# Substitutions in a minibinder against an FeoA-like protein

The target is a ferrous iron transporter FeoA-like domain-containing protein from Pseudomonadota.

Target sequence: MFGQQGLSHHVGHEPPTMSSPPVKGFPLMMADEGAHLRIVALHGGKGLTTRLTELGLNVGSEVRVLQRQGGGLLIARGESRIALGGGMAAKIQVAPLG

Starting minibinder sequence: DPEDSFKELKDIIIEGFEYAVDSKSPERRKFFEEIKKLLKKKKSIEKIDAKDFLKIADEVSKDDPELKKKVKKFVERLLEYIRAFKKADEQ

Computed backbone of the complex, before any changes:
Amino acid sequence: MFGQQGLSHHVGHEPPTMSSPPVKGFPLMMADEGAHLRIVALHGGKGLTTRLTELGLNVGSEVRVLQRQGGGLLIARGESRIALGGGMAAKIQVAPLG
Amino acid sequence: DPEDSFKELKDIIIEGFEYAVDSKSPERRKFFEEIKKLLKKKKSIEKIDAKDFLKIADEVSKDDPELKKKVKKFVERLLEYIRAFKKADEQ
Repeated sequence: MFGQQGLSHHVGHEPPTMSSPPVKGFPLMMADEGAHLRIVALHGGKGLTTRLTELGLNVGSEVRVLQRQGGGLLIARGESRIALGGGMAAKIQVAPLG
Repeated sequence: DPEDSFKELKDIIIEGFEYAVDSKSPERRKFFEEIKKLLKKKKSIEKIDAKDFLKIADEVSKDDPELKKKVKKFVERLLEYIRAFKKADEQ
């Protein structure tokens, strides 16, 4: 039962700092199917941010990539399944959970 | 603003690859390093050409035809991402 979740869940969230750059993580659109991720940054303007907020997707949200779909992604947030176009997925930065 | 967008694209790709470079594959790590070098040299998104990425794919996979196929599929994904990023900025 005891997994590898202790590596980055200590005090401070990311104790082995990678020089705390302004952008942390990688593009959601580059994530593999099945990846379990947390949103760490949004690189779009207010229009994108508003649309993502309406979908329940914010910095800190946990998502899982279900499949790639014609240039975009189908992701899960909790019980919800959300289809993201490639443009939205390209502007979302994520980091692996754990 | 195409120059700001291109800088953002490069930063995302370069830092994202560095974050993900804990890859178990030395060939994937080498591929990521060469892509980072290429992107640092480019001045605009229009200067990014599929041939540049395919050349890198060939160089890092020249000893293994099956690896070449996998790396080239990754190049296709990267190009698709770059096009999607550019389209998102045009909205």

All structures here were modeled, and every effect on binding is a prediction rather than a measurement.

## Trial 1: Glu15Phe/Leu78Phe/Asp89Leu

Glu15Phe/Leu78Phe/Asp89Leu lowered predicted affinity relative to the starting design, which served as the baseline. In that design, binder Glu15 in helix 1 grazed target Val23 and Gly25. In helix 4, Leu78 packed against target Met30 and Asp89 formed a salt bridge with target Lys91. Leucine cannot supply that charge, and the two phenylalanines added bulk, but the variant could not be placed reliably on the target, so the cause remained unresolved.

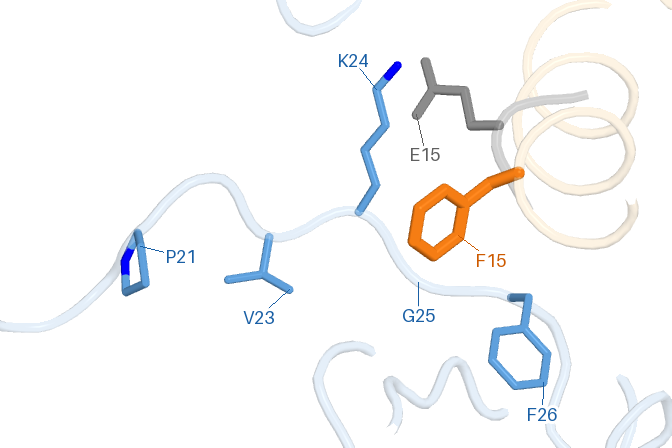
Glu15Phe near target Val23, Gly25 and Phe26, with the old side chain in gray, the new one in orange and target residues in blue. In every panel, a dashed line is a polar contact in that particular model; the text goes by what most predictions agree on, which may be fewer bonds.

## Trial 2: Tyr19Gly

Tyr19Gly was predicted to be tolerated, with no advantage over the baseline. The tyrosine, in binder helix 1, had rested against target Gly25, Ala95 and Pro96, whereas glycine made no lasting contact. The binder shifted, however, and its Phe17 reached target Met30. This new hydrophobic contact may have offset the loss of the ring.

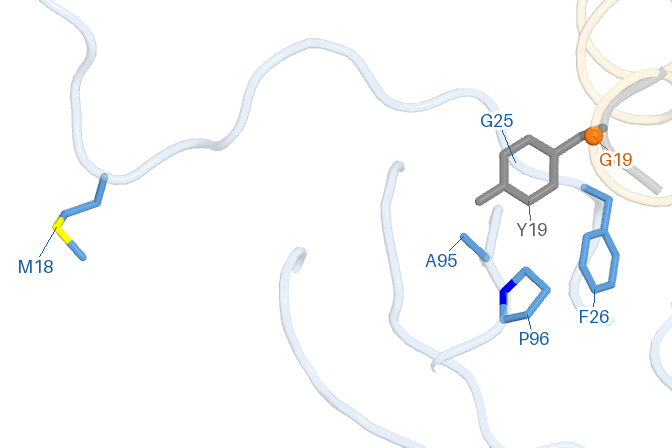
Tyr19Gly beside target Gly25, Phe26, Ala95 and Pro96.

## Trial 3: Glu15Leu

With Glu15Leu, predicted affinity was essentially unchanged, and the baseline stood. Like the glutamate, binder Leu15 only brushed target Val23 and Gly25, adding faint contacts with Pro22 and Gln93. The binder moved, and its Ile12 lost contact with target Gln93. Position 15 appeared too peripheral for a hydrophobic side chain to bury much surface.

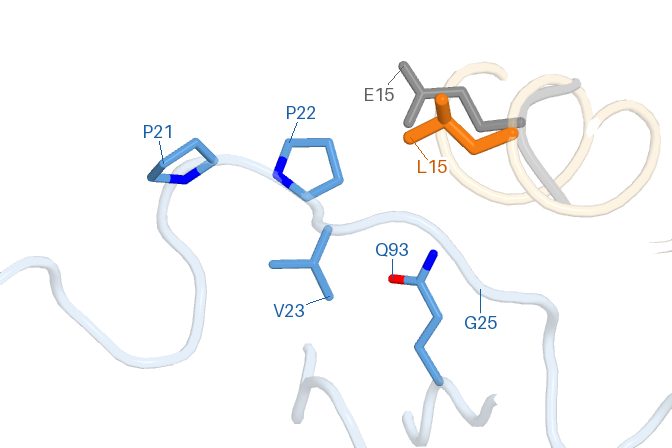
Glu15Leu near target Pro22, Val23, Gly25 and Gln93.

## Trial 4: Glu80Val/Phe85Tyr

Glu80Val/Phe85Tyr was predicted to be neutral and was not adopted. In binder helix 4, Glu80 had packed against target Met29 and Gly71 and accepted a hydrogen bond from the Gly71 backbone; valine kept only the Gly71 packing. Tyr85 lay against target Lys91, as phenylalanine had.

As the binder repositioned, its Glu15 gained a hydrogen bond to target Gln93, its Glu18 a salt bridge to target Lys24, and its Tyr19 a contact with target Phe26. Meanwhile binder Ile12 left target Gln93, and binder Tyr81 left target Pro27 and Met30. These changes seemed to cancel.

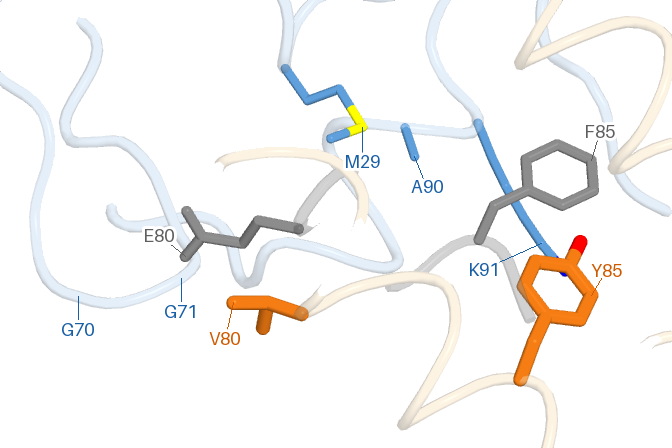
Glu80Val/Phe85Tyr with target Met29, Gly71, Ala90 and Lys91.

## Trial 5: Tyr81Asp

Tyr81Asp was disfavored by the calculation and was discarded. The ring of Tyr81, in binder helix 4, had packed against four nonpolar target residues: Pro27, Met29, Met30 and Ala90. No dependable model of the variant complex emerged. Aspartate is too short to cover such a patch, and burying its charge there would probably carry a desolvation cost.

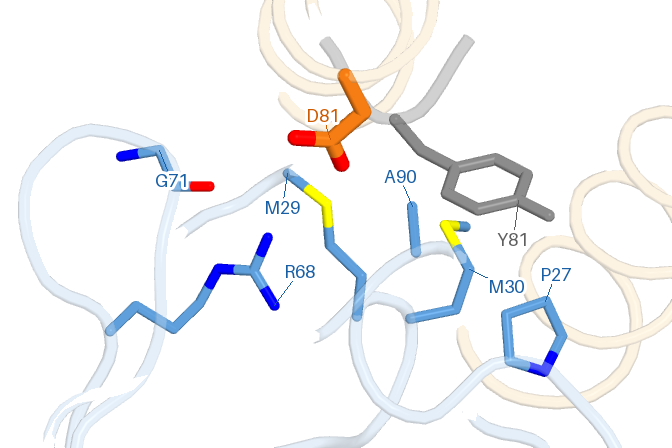
Tyr81Asp among target Pro27, Met29, Met30 and Ala90, with the variant superimposed on the earlier design's pose.

## Trial 6: Ala20Leu

Ala20Leu produced a large predicted gain and became the new baseline. The alanine in binder helix 1 had made no persistent contact, but leucine reached target Phe26 and Met30. The binder also settled differently: its Phe17 now met target Pro27 and Met30, and its Tyr19 met target Phe26. Packing was lost between binder Ile12 and target Gln93, and between binder Leu78 and target Met30.

The longer aliphatic side chain probably filled unused space over a hydrophobic surface and helped its neighbors engage the same patch.

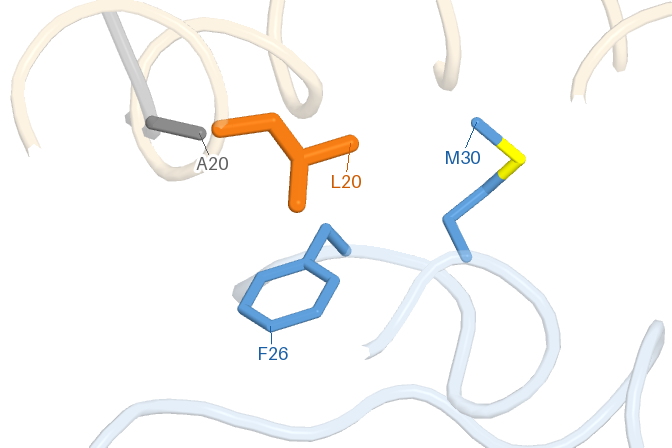
Ala20Leu beside target Phe26 and Met30.

## Trial 7: Arg77Phe/Asp89Thr

Predicted affinity decreased sharply with Arg77Phe/Asp89Thr, so the Leu20 baseline was retained. Arg77, in binder helix 4, had formed a salt bridge with target Asp32 and a hydrogen bond to the Met30 backbone. It also packed against target Met30 and Arg68, despite the latter's like charge. Phenylalanine can make neither polar interaction.

Binder Asp89 had no stable contact in this baseline, making the arginine the likelier source of the loss. The variant lacked a reliable binding position, however, and the substitutions were not tested separately.

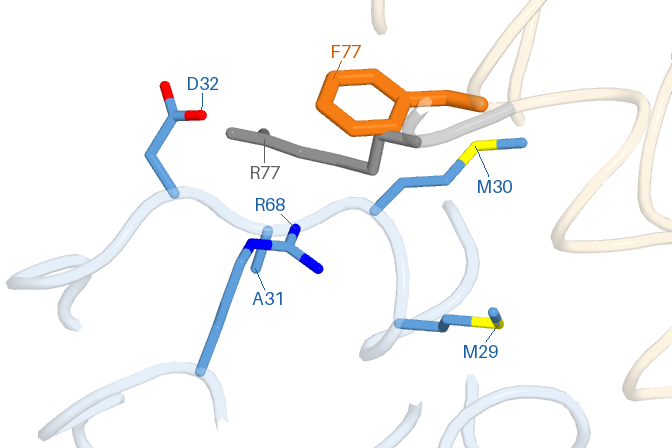
Arg77Phe near target Met30, Asp32 and Arg68.

## Trial 8: Arg77Gln/Ala84Leu

Arg77Gln/Ala84Leu was predicted to be strongly damaging and was rejected. Binder Gln77 still packed against target Met30, but the backbone hydrogen bond, the Asp32 salt bridge and the Arg68 contact all disappeared. Further along helix 4, Leu84 kept alanine's contact with target Met29 and added Gly86, while binder Tyr81 lost target Met30.

Together with trial 7, this suggested that position 77 needed the reach and positive charge of arginine, although crowding by Leu84 could also have contributed.

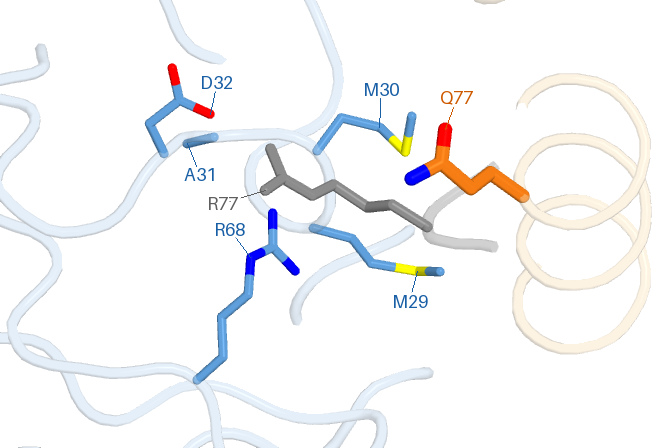
Arg77Gln near target Met30, Asp32 and Arg68.

## Trial 9: Ala88Val

Ala88Val left predicted affinity about level, and the baseline kept its alanine. Both side chains, near the end of binder helix 4, packed against target Lys91. The two extra carbons of valine apparently fitted without finding a new partner.

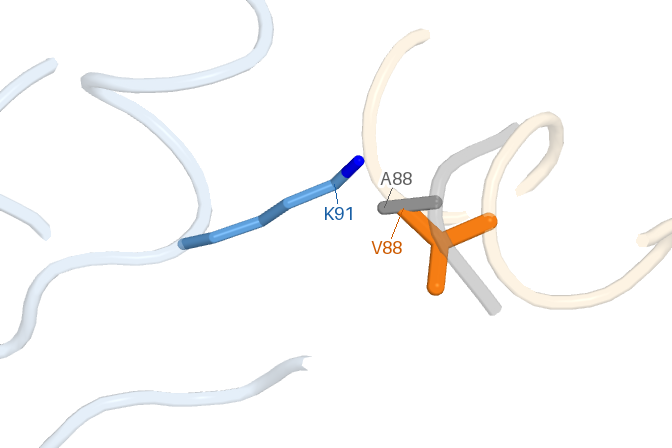
Ala88Val beside target Lys91, with the old binder superimposed on the new pose.

## Trial 10: Tyr19Phe

The calculation showed no clear preference for Tyr19Phe, which was not carried forward. Binder Phe19 preserved the tyrosine's packing against target Gly25, Phe26 and Pro96, and added Lys24. The hydroxyl had made no hydrogen bond to the target, which may explain why it was dispensable.

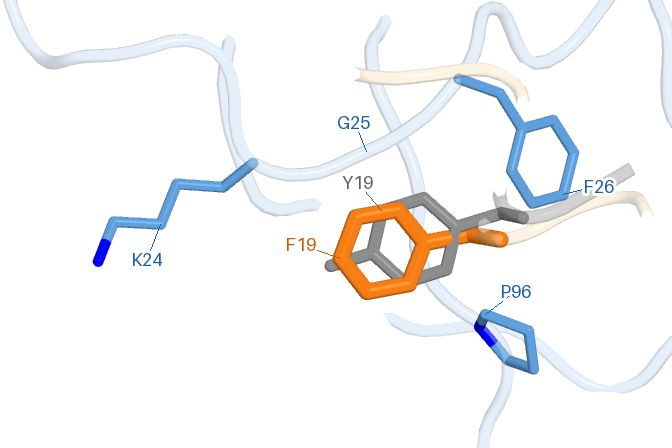
Tyr19Phe with target Lys24, Gly25, Phe26 and Pro96.

## Trial 11: Gly16Lys/Tyr19Trp

Gly16Lys/Tyr19Trp caused a large predicted loss and was set aside. Binder Gly16 had lightly touched the target loop at Val23, Gly25 and Phe26, and in the starting design it had formed a backbone hydrogen bond with Gly25. One helical turn away, Tyr19 lay against target Gly25, Phe26 and Pro96.

Both replacements added bulk where helix 1 approached this loop, and the variant could not be positioned with confidence. Lysine may have obstructed the close approach that glycine allowed, but the larger tryptophan ring could not be excluded as a cause.

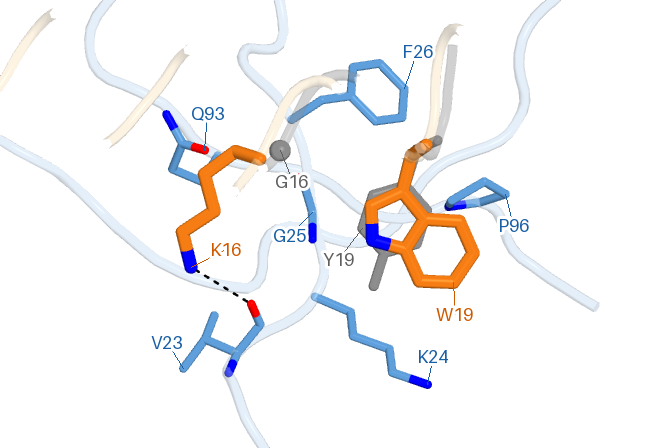
Gly16Lys/Tyr19Trp near target Val23, Gly25, Phe26 and Pro96.

## Trial 12: Glu8Tyr/Leu78Tyr

Predicted affinity was much lower for Glu8Tyr/Leu78Tyr, and neither substitution was kept. In binder helix 1, Tyr8 hydrogen-bonded to target His43, as glutamate had, and also packed against it. Binder Tyr78 packed against target Met30, which leucine had only grazed in this baseline. The contacts therefore did not explain the loss. Strain from a larger ring at position 78 was one possibility, and removal of the charge at position 8 another.

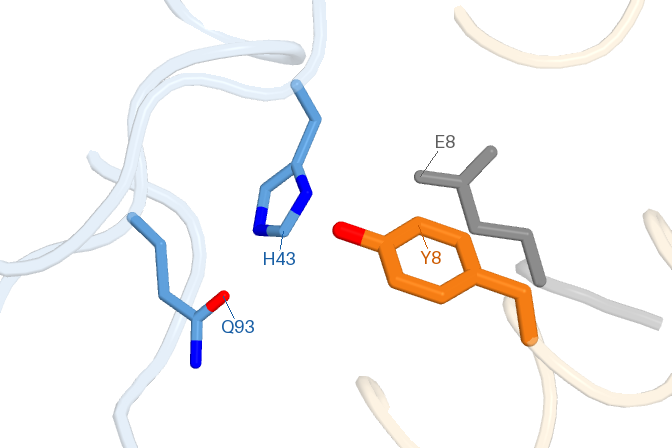
Glu8Tyr with target His43 and Gln93.

## Trial 13: Glu80Ala/Tyr81Phe

Glu80Ala/Tyr81Phe was predicted to be advantageous, and both substitutions joined Leu20 in the baseline. Binder Glu80 had been forming a salt bridge with target Arg68, whereas alanine merely brushed Met29. Binder Phe81 retained the tyrosine's contacts with target Pro27, Met29, Met30 and Ala90, while binder Phe17 lost target Pro27.

The predicted gain thus came despite the loss of a salt bridge. A ring without a hydroxyl may have suited the nonpolar patch better, and alanine favors helix formation, but neither substitution could be credited alone.

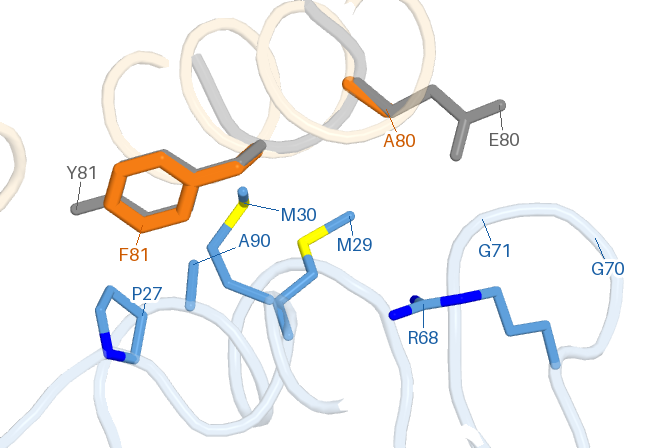
Glu80Ala/Tyr81Phe among target Pro27, Met29, Met30, Arg68 and Ala90.

## Trial 14: Asp52Glu/Phe74Leu

Asp52Glu/Phe74Leu was tolerated in the prediction but did not displace the baseline. Position 52, in binder helix 3, made no sustained target contact with either acidic residue. In helix 4, Phe74 had packed against target Met30, which the smaller leucine scarcely reached. Binder Phe32 gained a contact with that methionine, perhaps compensating.

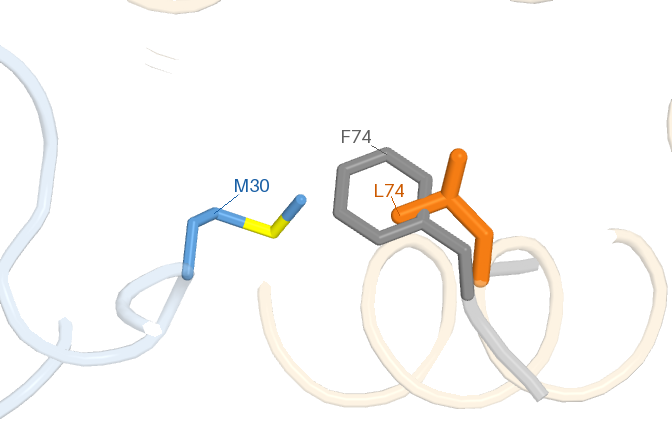
Phe74Leu beside target Met30, with the old binder superimposed on the new pose.

## Trial 15: Tyr19Leu/Leu78Tyr

Tyr19Leu/Leu78Tyr decreased predicted affinity and was not retained. Binder Leu19 kept target Gly25 and Phe26 and gained Lys24, but lost Pro96. Binder Tyr78 packed against target Met30, as leucine did in this baseline. Elsewhere, binder Phe74 lost target Met30 and binder Phe17 regained target Pro27.

Because even glycine had been tolerated at position 19, albeit in the starting design, Tyr78 was the stronger suspect. An aromatic residue at 78 had also accompanied the predicted losses in trials 1 and 12, always alongside other substitutions.

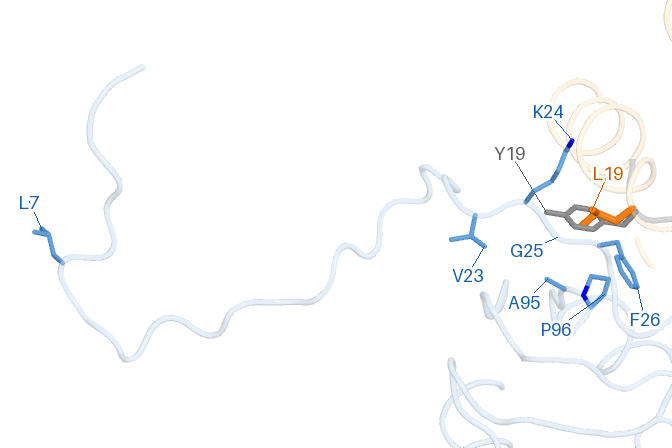
Tyr19Leu with target Lys24, Gly25, Phe26 and Pro96.

## Trial 16: Ala88Leu

Ala88Leu was strongly disfavored by the calculation, leaving the baseline unchanged. Binder Leu88 packed against target Gly87 and Lys91, just as alanine had, but other interactions suffered. Binder Ala84 lost target Met29, and two salt bridges disappeared: binder Asp89 to target Lys91, and binder Arg28 to target Asp32. Since valine had been tolerated in an earlier baseline, the longer leucine may have exceeded the available room and disturbed the seating of helix 4.

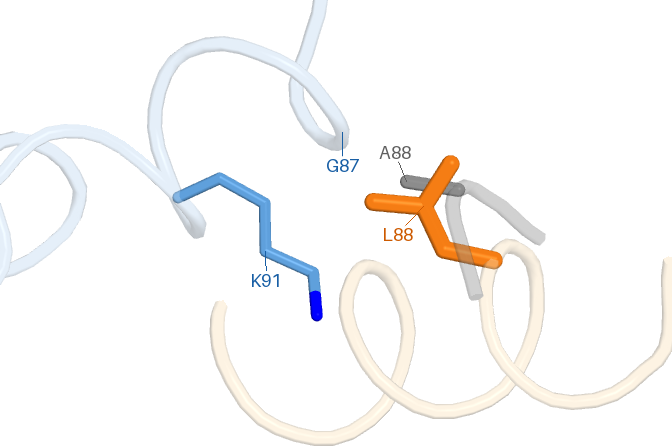
Ala88Leu beside target Gly87 and Lys91.

## Trial 17: Glu33Arg/Val71Met/Val75Ala

Predicted affinity increased with Glu33Arg/Val71Met/Val75Ala, and all three substitutions entered the baseline. Neither position 33 in binder helix 2 nor positions 71 and 75 in helix 4 made a consistent target contact, before or after. Any benefit was presumably indirect. Methionine and alanine both favor helices more than valine does, and the charge reversal may have altered longer-range electrostatics, but the individual effects were not separated.

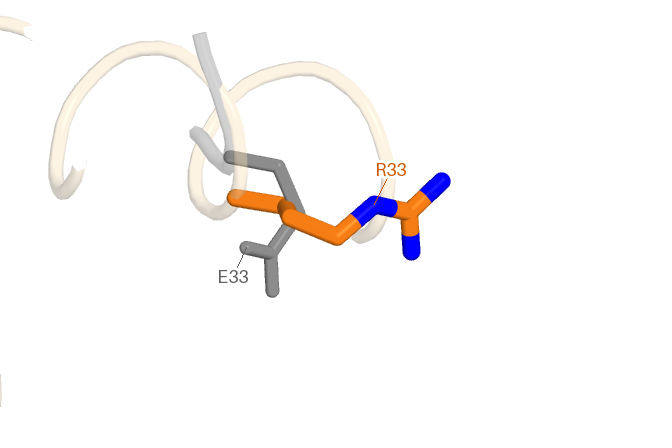
Glu33Arg, with no target residue near enough to be drawn.

## The best design and what the target favors

The best design came from trial 17 and carried Ala20Leu/Glu33Arg/Val71Met/Val75Ala/Glu80Ala/Tyr81Phe. Its predicted affinity was much higher than that of the starting design, and its interface was modeled with confidence.

Final minibinder sequence: DPEDSFKELKDIIIEGFEYLVDSKSPERRKFFREIKKLLKKKKSIEKIDAKDFLKIADEVSKDDPELKKKMKKFAERLLAFIRAFKKADEQ

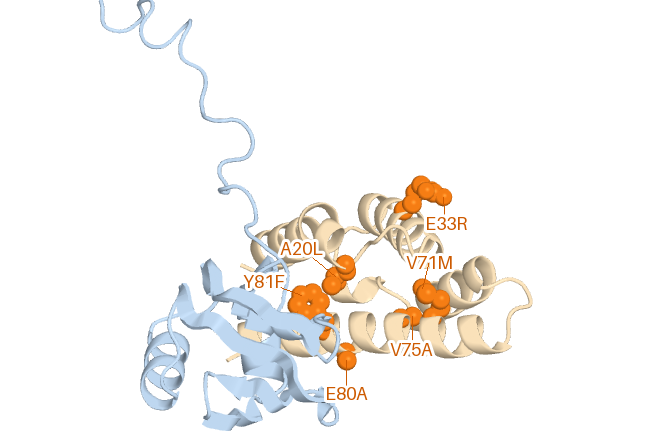
The final complex, with the target in pale blue, the binder in pale orange and side chains that differ from the start as orange spheres.

Above all, the predictions favored hydrophobic coverage of target Phe26, Pro27, Met29 and Met30. Binder Leu20 supplied the clearest predicted gain, and an aromatic ring at position 81 suited the patch where aspartate did not. Binder Ile12, Phe17, Phe74, Leu78 and Ala84 completed the cover.

Beside this patch, the predictions favored keeping binder Arg77, which engaged target Asp32 and the Met30 backbone. Further polar contacts joined binder Arg28 to target Asp32, binder Glu8 to target His43, and binder Asp89 to target Lys91, although none was tested alone. Binder positions 15 and 19 were more forgiving, and a glutamate at 80 was not required.

The calculations favored a side chain no larger than valine at binder position 88, against target Lys91. Less directly, they supported keeping Gly16 next to the target's Gly25 loop. The changes to avoid, on these predictions, were an acidic residue at 81, leucine at 88 and, on the evidence of combined substitutions, loss of Arg77 or an aromatic ring at 78.